Mutating a nanobody against a Bordetella pertussis thioredoxin family protein

The target was a thioredoxin family protein from Bordetella pertussis, or possibly one domain of it: LSHLAARAPAGGAVAAAGPAAVDKTRFVRVRSNAELDALLARSTQPVMLDFYADWCVSCREMEHFTFSDPTVAARMSQMLLVQADVTKNNADDRALLKRFRLFGPPGIMFFEPGGKLIEDIRVVGFQDARRFAGVLEQVADRSGGGGGGEGGDYTNSLSPPRLTIRER

The binder started as this nanobody, numbered here sequentially rather than by an antibody scheme: QLQLVESGGGLVQAGGSMRLSCAASGSIIGYLMGWHRQAPGKQRELVAAIAGGFIFYDDSVKGRFTISRDNTKNTVYLQMNSLKVEDTAVYYCARQLGMGVDEADYWGQGTQVTVSS

Predicted structure:
């Protein structure tokens, strides 16, 4: 009835609450296009839609190696994270995949605040943390980082730059 | 493990206002949090939900209810204005995995809201 106050490990549980990359509960699940559209219409942040299946090894690799990266996690924390779990391959799963011209996971789609699809930015297949951080930077740039000109304010930030030899 | 405790319910006259609070025992940052209600003889329904940058309201409460959160206090609020008799229900706080009533992994104990005519 009442909770037994099990002695909490000293601070250990807090460390386990690290970046969202390994914790599916950080994603809002959608089971259909209707649920997705309801979320998109109401989001005031950029949206990341992640297509996932239990059999998708690359999906798990992305969660383990890519989403866990501190830079990636920090950028993802500024987005509404949405996941379409298409493991069952039912009619709704197939309709979701068809809408975005995907045959299956892994696939990641991005939307501006208010739900407009960013057509030219998508991820299909595994990406490492460095490349994915660059993709997220491009999404941030498109989603309202610059009010003027088409992307001009984000000089040298349209994709993650390769480390350059600096004169310093 | 997360514990959720609701408070603020009680008796209120139709047309009145009431604010519910849901205190979480741990961080709610990054999660979708929801308020549900269950009226006598009815199924539990999701009334409102909130995550960073996302807010949902059921059509029956739009314009009257406001969901908000204070991440530093790990608390979710439901401000209920212009209350109607049909808002009478037990109100539950939940952490949502998705938008369905069947998509919550933690629930509070509930707080009764009774709206008298």
């Amino acid at each position: 009835l009442s909770h037994l106050a099990a002695r909490a490990p000293a601070g250990g549980a807090v460390a386990a609450a690290g970046p969202a990359a390994v914790d599916k509960t950080r994603f809002v699940r959608v089971r259909s296009n209707a649920e997705l559209d309801a979320l998109l219409a109401r989001s005031t942040q950029p949206v990341m839609l992640d297509f996932y299946a239990d059999w998708c090894v690359s999906c798990r690799e992305m969660e383990h190696f890519t989403f866990s990266d501190p830079t990636v996690a920090a950028r993802m924390s500024q987005m509404l994270l949405v996941q379409a779990d298409v493991t069952k391959n039912n009619a709704d799963d197939r309709a979701l995949l068809k809408r975005f011209r995907l045959f299956g996971p892994p696939g990641i789609m991005f939307f501006e605040p208010g739900g407009k699809l960013i057509e030219d930015i998508r991820v299909v297949g595994f990406q490492d943390a460095r490349r994915f951080a660059g993709v997220l930077e491009q999404v941030a740039d498109r989603s309202g980082g610059g009010g003027g000109g088409e992307g001009g304010d984000y000089t040298n930030s349209l994709s993650p730059p390769r480390l350059t030899i600096r004169e310093r | 493990q997360l514990q959720l405790v609701e408070s603020g319910g009680g008796l209120v006259q139709a047309g009145g206002s009431m604010r519910l609070s849901c205190a979480a025992s741990g961080s709610i940052i990054g999660y979708l949090m929801g308020w549900h209600r269950q009226a006598p003889g009815k199924q539990r329904e999701l009334v409102a939900a909130i995550a960073g940058g996302f807010i949902f309201y059921d059509d029956s409460v739009k314009g009257r209810f406001t969901i908000s959160r204070d991440n530093t206090k790990n608390t979710v609020y439901l401000q209920m204005n212009s209350l109607k008799v049909e808002d009478t229900a037990v109100y539950y706080c939940a952490r949502q995995l998705g938008m369905g009533v069947d998509e919550a992994d933690y629930w509070g104990q509930g707080t009764q809201v009774t709206v008298s005519s």

Every structure and outcome below is a computed prediction, not a laboratory measurement.

The first variant paired Ala51→Ser in the binder's CDR2 loop with Glu103→Asp in CDR3, and was predicted to reduce affinity. In the parent, Ala51 grazed the target's Leu80, while Glu103 lay against target Arg31 and formed a salt bridge with it. The variant could not be placed reliably on the target. Aspartate keeps the charge but has a shorter reach, which may have mattered, though neither mutation was tested alone. The starting design remained the parent.

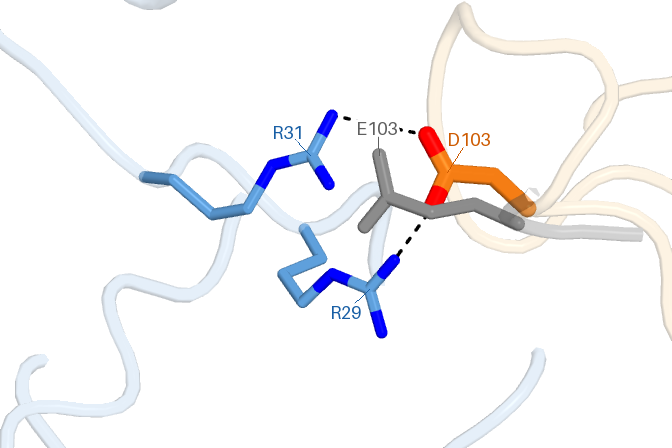
Glu103→Asp beside target Arg29 and Arg31, with the old side chain in gray, the new one in orange and the target's residues in blue. Here and below, any dashes link polar atoms that lie close in one sampled model; only those that persist from model to model count as bonds in the text.

With Gly52→Asn in CDR2, the complex was expected to form more readily. Glycine had only brushed the target's Gln45 and Leu80, whereas asparagine hydrogen-bonded to the backbone of target Ser77 and Met79. The binder shifted and lost the hydrogen bond from its Gly30 backbone to target Arg26, but the new amide anchor apparently outweighed that cost. This variant became the parent.

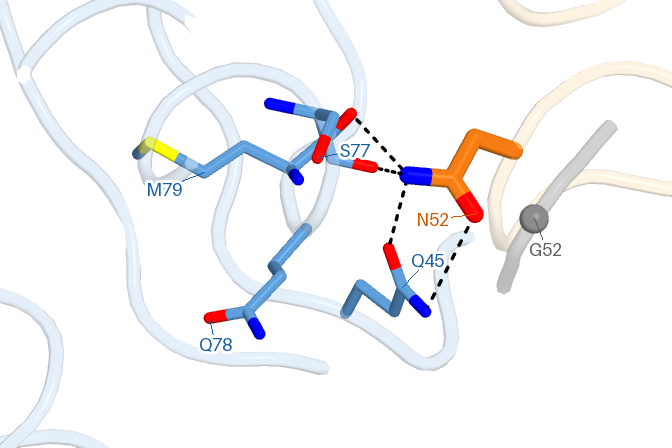
Gly52→Asn with target Gln45, Ser77, Gln78 and Met79.

Next came Glu103→Arg in CDR3, which worsened predicted binding. In the parent, the glutamate made salt bridges with the target's Arg29 and Arg31, despite sitting near the negatively charged target Glu35. Arginine gave up those bridges and put a positive charge near Arg31, and the binder moved. Trading attraction for repulsion was the likely cause, and the mutation was dropped.

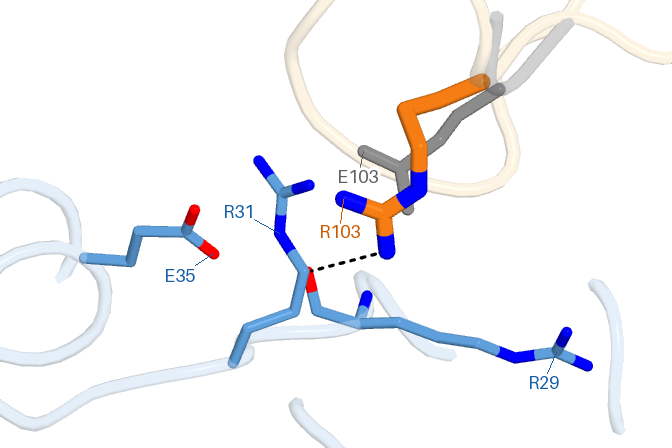
Glu103→Arg with target Arg29, Arg31 and Glu35, the parent overlaid on the variant's pose.

The CDR3 mutation Leu97→Tyr was modelled as an affinity-reducing change. Leucine rested against the target's Thr25 and shared a main-chain hydrogen bond with target Arg29. Tyrosine did the same from a shifted pose, so the contacts did not explain the loss, although the larger ring may have fitted less comfortably. The parent kept Leu97.

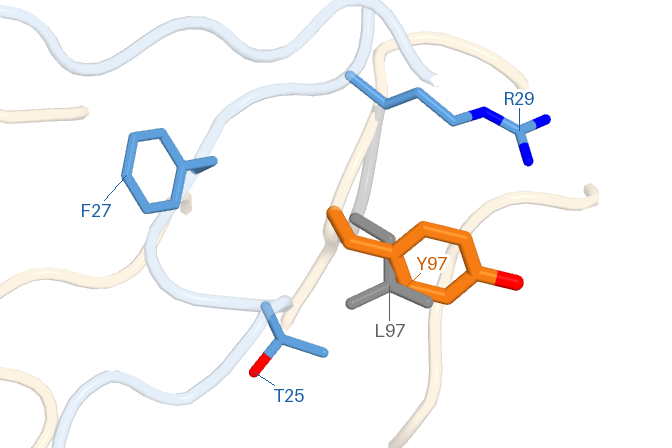
Leu97→Tyr with target Thr25, Phe27 and Arg29.

When the binder took on Gly30→Gln in CDR1 and Arg95→Lys in CDR3, the complex was predicted to form more readily. Gly30 had made only glancing contact with the target's Arg26, as had Arg95 with target Thr25. In the adjusted pose, Gln30 lay against Arg26 and Lys95 hydrogen-bonded to Thr25. Glutamine offers surface that glycine lacks, and lysine keeps the positive charge with a smaller tip, so either or both could have helped. Both were carried into the new parent.

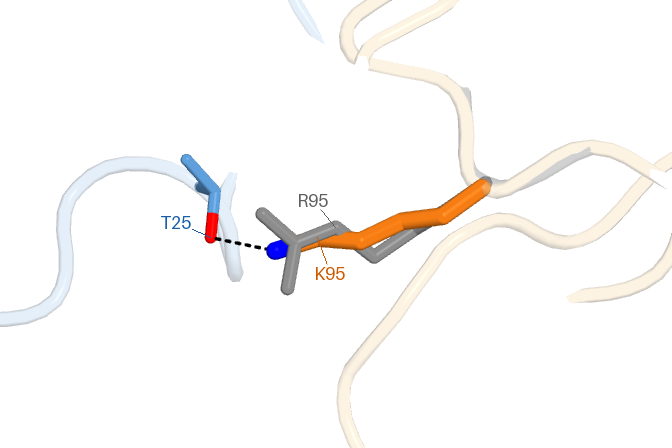
Arg95→Lys with target Thr25, the parent overlaid on the variant's pose.

The next variant combined Asn52→Phe and Gly53→Asn in CDR2, which greatly worsened predicted binding. In the parent, Asn52 hydrogen-bonded to the backbone of the target's Ser77, and the Gly53 backbone hydrogen-bonded to target Thr44. No dependable pose emerged for the variant. A phenyl ring cannot replace the amide's hydrogen bond, and a side chain at position 53 may have strained the loop, but these effects could not be separated here. Neither mutation was kept.

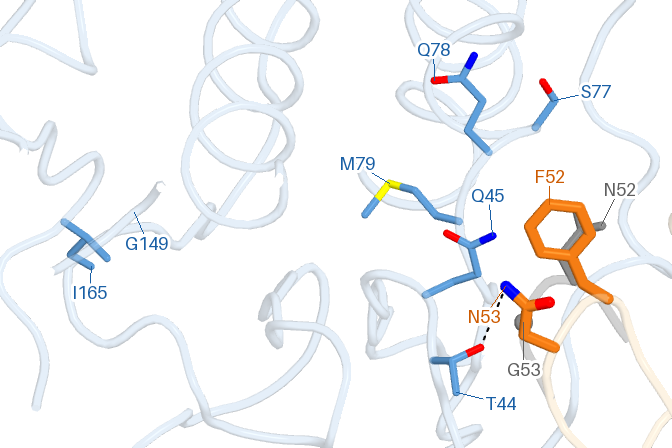
Asn52→Phe and Gly53→Asn with target residues including Thr44, Gln45, Ser77 and Met79.

Ile29→Ser in CDR1 was computed to be an affinity-enhancing change. Neither residue made a persistent contact with the target, so the contacts offered no direct explanation. The pose did shift, and a small polar residue may have let the loop settle differently. The Ser29 variant became the parent.

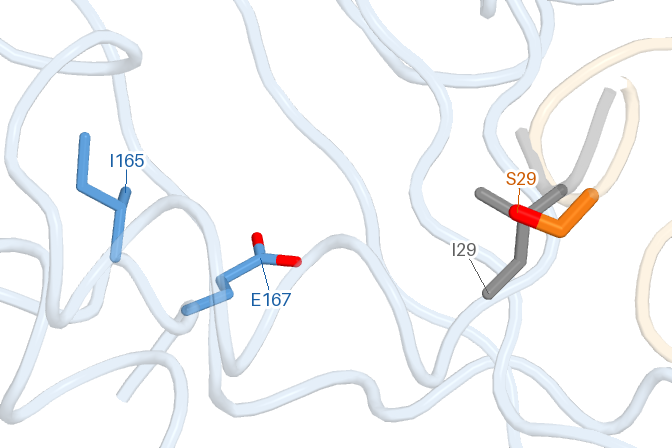
Ile29→Ser with target Ile165 and Glu167.

With Gly100→Ser in CDR3, the complex was expected to form about as readily as before. Glycine had skimmed the target's Arg31, and serine formed a hydrogen bond with it. As the binder shifted, its Gln30 also gained a hydrogen bond to target Arg26. Such bonds may only repay the cost of pulling polar groups away from water, which could explain the lack of a clear gain. The parent kept Gly100.

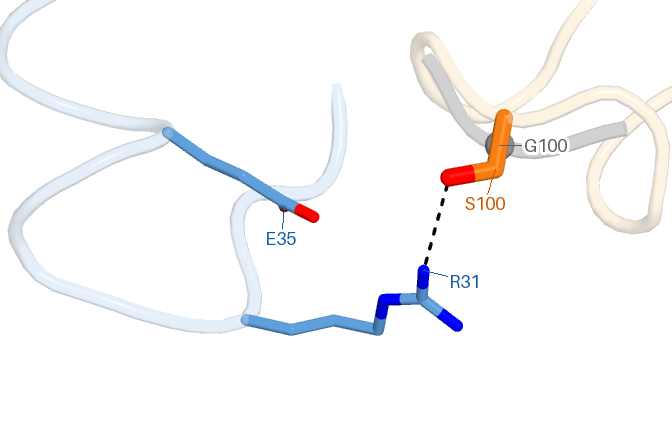
Gly100→Ser with target Arg31 and Glu35.

Then came Gly100→Asn with Asp102→Ile, both in CDR3, which made predicted binding much worse. The parent's Asp102 formed a salt bridge with the target's Arg31, whereas isoleucine found no lasting partner. The binder adopted a different pose, with Asn100 hydrogen-bonding to the backbone of target Gly104 and Pro106 and leaning on target Val124. Losing the salt bridge plausibly unsettled the original arrangement, though the asparagine may have contributed. The parent was unchanged.

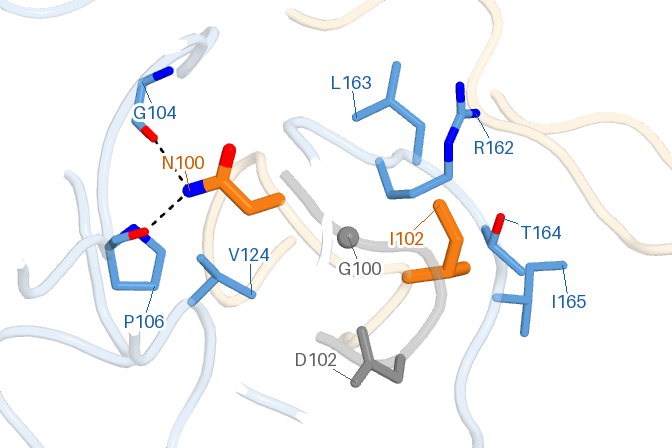
Gly100→Asn and Asp102→Ile with target residues including Gly104, Pro106 and Val124, the parent overlaid on the variant's pose.

The CDR2 mutation Asn52→Asp was predicted to reduce affinity sharply. The hydrogen bond to the backbone of the target's Ser77 disappeared, leaving only faint contact with target Gln45, Ser77 and Leu80. Aspartate is almost the same shape as asparagine, but it is charged and its side chain normally cannot donate a hydrogen bond. This suggested that the site needed a neutral donor facing a backbone carbonyl. Asn52 stayed.

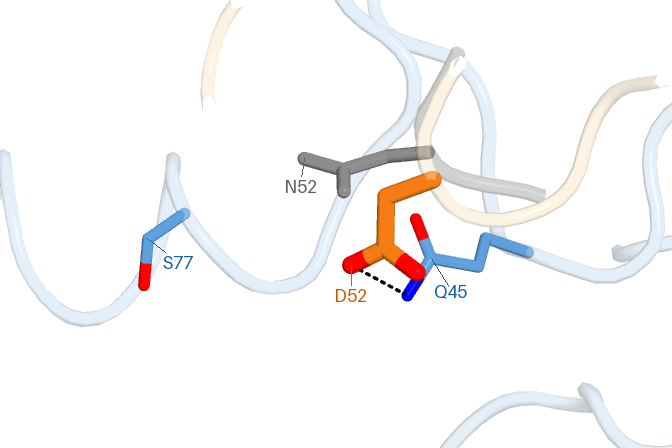
Asn52→Asp with target Gln45 and Ser77, the parent overlaid on the variant's pose.

When the binder underwent Leu32→Asp in CDR1 and Glu103→Leu in CDR3, the complex was expected to form far less readily. Leu32 had nestled against the target's Val28, and Glu103 had paired with target Arg31. The variant had no trustworthy placement. It put a charge where there had been a hydrophobic contact and a hydrocarbon where there had been a salt bridge, and either mismatch could have done the damage. Both mutations were discarded.

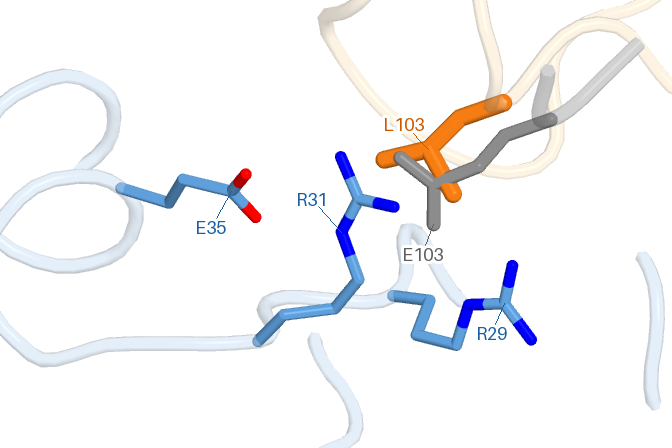
Glu103→Leu with target Arg29, Arg31 and Glu35, the variant overlaid on the parent's pose.

Another variant joined Phe54→Gln in CDR2 to Asp102→Gln in CDR3, which severely worsened modelled binding. The parent's Phe54 sat against the target's Leu39, Arg42 and Leu80, and its Asp102 formed a salt bridge with target Arg31. Where the variant would sit was uncertain. Glutamine supplies neither a broad nonpolar face nor a negative charge, so both mutations were plausible causes. The parent stood.

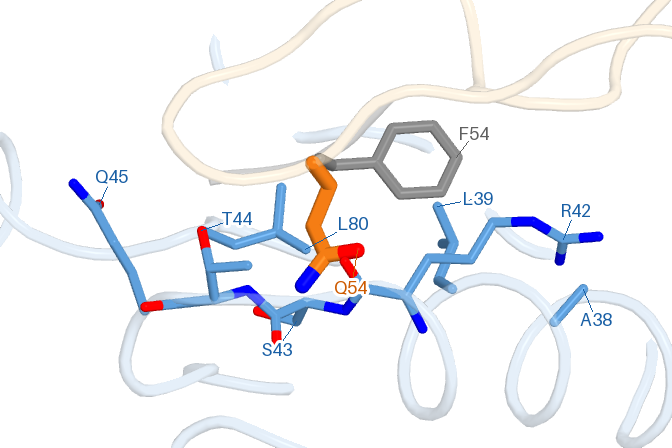
Phe54→Gln with target residues including Leu39, Arg42 and Leu80, the variant overlaid on the parent's pose.

Ile55→Leu in CDR2 came out as roughly neutral for predicted affinity. The pose shifted, but both side chains made only marginal contact with the target's Arg42. Exchanging similar hydrophobic residues at the edge of the interface probably changed little that mattered. The parent retained Ile55.

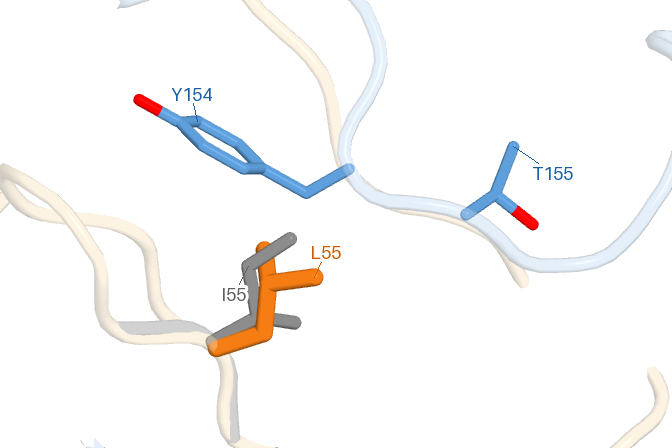
Ile55→Leu with target Tyr154 and Thr155, the parent overlaid on the variant's pose.

With Gly53→Ser in CDR2, the complex was predicted to form much less readily. Serine preserved glycine's backbone hydrogen bonding to the target's Thr44, and also pressed against target Gln45 and hydrogen-bonded to it. The contacts therefore did not account for the loss. Glycine can adopt backbone angles that are costly for other residues, and the loop may have depended on that freedom, which would also fit the earlier variant containing Asn53. Gly53 was kept.

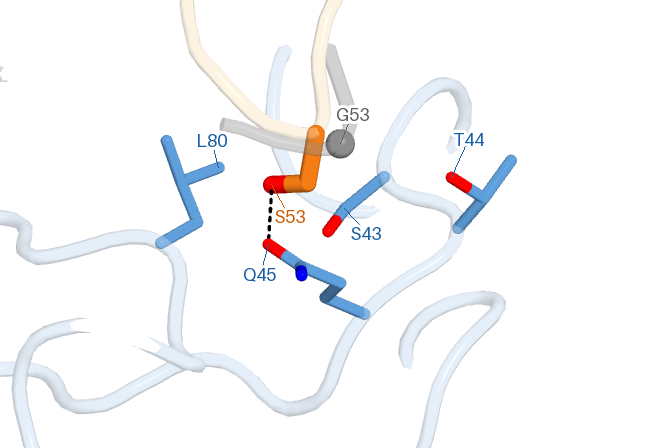
Gly53→Ser with target Ser43, Thr44, Gln45 and Leu80.

Next was Glu103→Lys in CDR3, which made computed binding far worse. In a shifted pose, lysine still lay along the target's Arg31, but the salt bridge had given way to neighboring positive charges. Together with the arginine result, this suggested that side-chain contact at this position could not make up for an unfavorable charge. The parent kept Glu103.

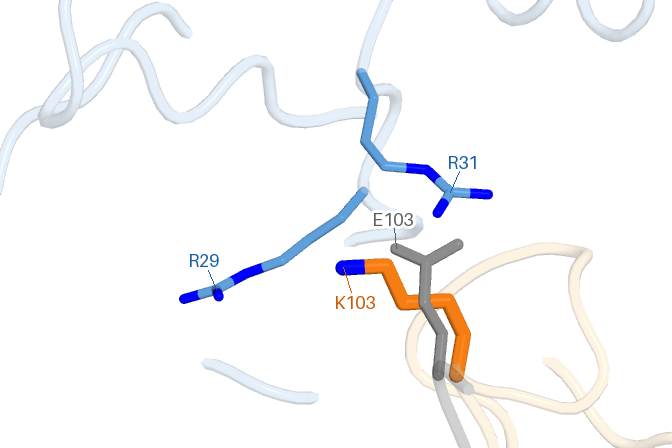
Glu103→Lys with target Arg29 and Arg31.

The best design overall carried Ile29→Ser, Gly30→Gln, Gly52→Asn and Arg95→Lys. It was predicted to bind far better than the starting nanobody, and its interface was modelled with confidence.

Its sequence was: QLQLVESGGGLVQAGGSMRLSCAASGSISQYLMGWHRQAPGKQRELVAAIANGFIFYDDSVKGRFTISRDNTKNTVYLQMNSLKVEDTAVYYCAKQLGMGVDEADYWGQGTQVTVSS

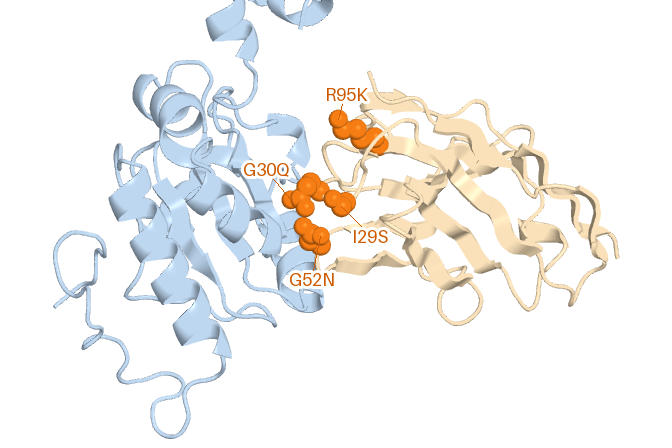
The whole final complex, with the target in pale blue, the binder in pale orange and the side chains that differ from the start as orange spheres.

Against this target, the predictions favored a CDR2 that combined backbone recognition with hydrophobic contact. That meant a neutral hydrogen bond donor, asparagine, at binder position 52 for the backbone of target Ser77, and glycine at position 53 beside target Thr44. The binder's aromatic Phe54 covered target Leu39, Arg42 and Leu80, although it was only ever replaced alongside another mutation.

In CDR3, the predictions favored acidic residues facing target Arg31, with firmer evidence for the binder's Glu103 than for its Asp102. Leucine was preferred to tyrosine at position 97, beside target Thr25 and Arg29. In CDR1, serine was preferred to isoleucine at position 29 for unclear reasons, Leu32 supplied a nonpolar partner for target Val28, and Tyr31, which was never varied, engaged target Asp23, Thr25 and Arg26. The binder's Gln30 and Lys95 were favored as a pair, reaching target Arg26 and Thr25 respectively.

The clearest things to avoid in the binder, according to the predictions, were a positive charge at position 103, aspartate at 52 and even a side chain as small as serine at 53. Variants that made positions 32 or 54 polar, or removed the charge at 102, also fared poorly, though always in combination with another mutation. Extra hydrogen bonds alone did not guarantee better predicted binding, and the favored designs all kept the existing hydrophobic contacts and the salt bridge from Glu103 to target Arg31.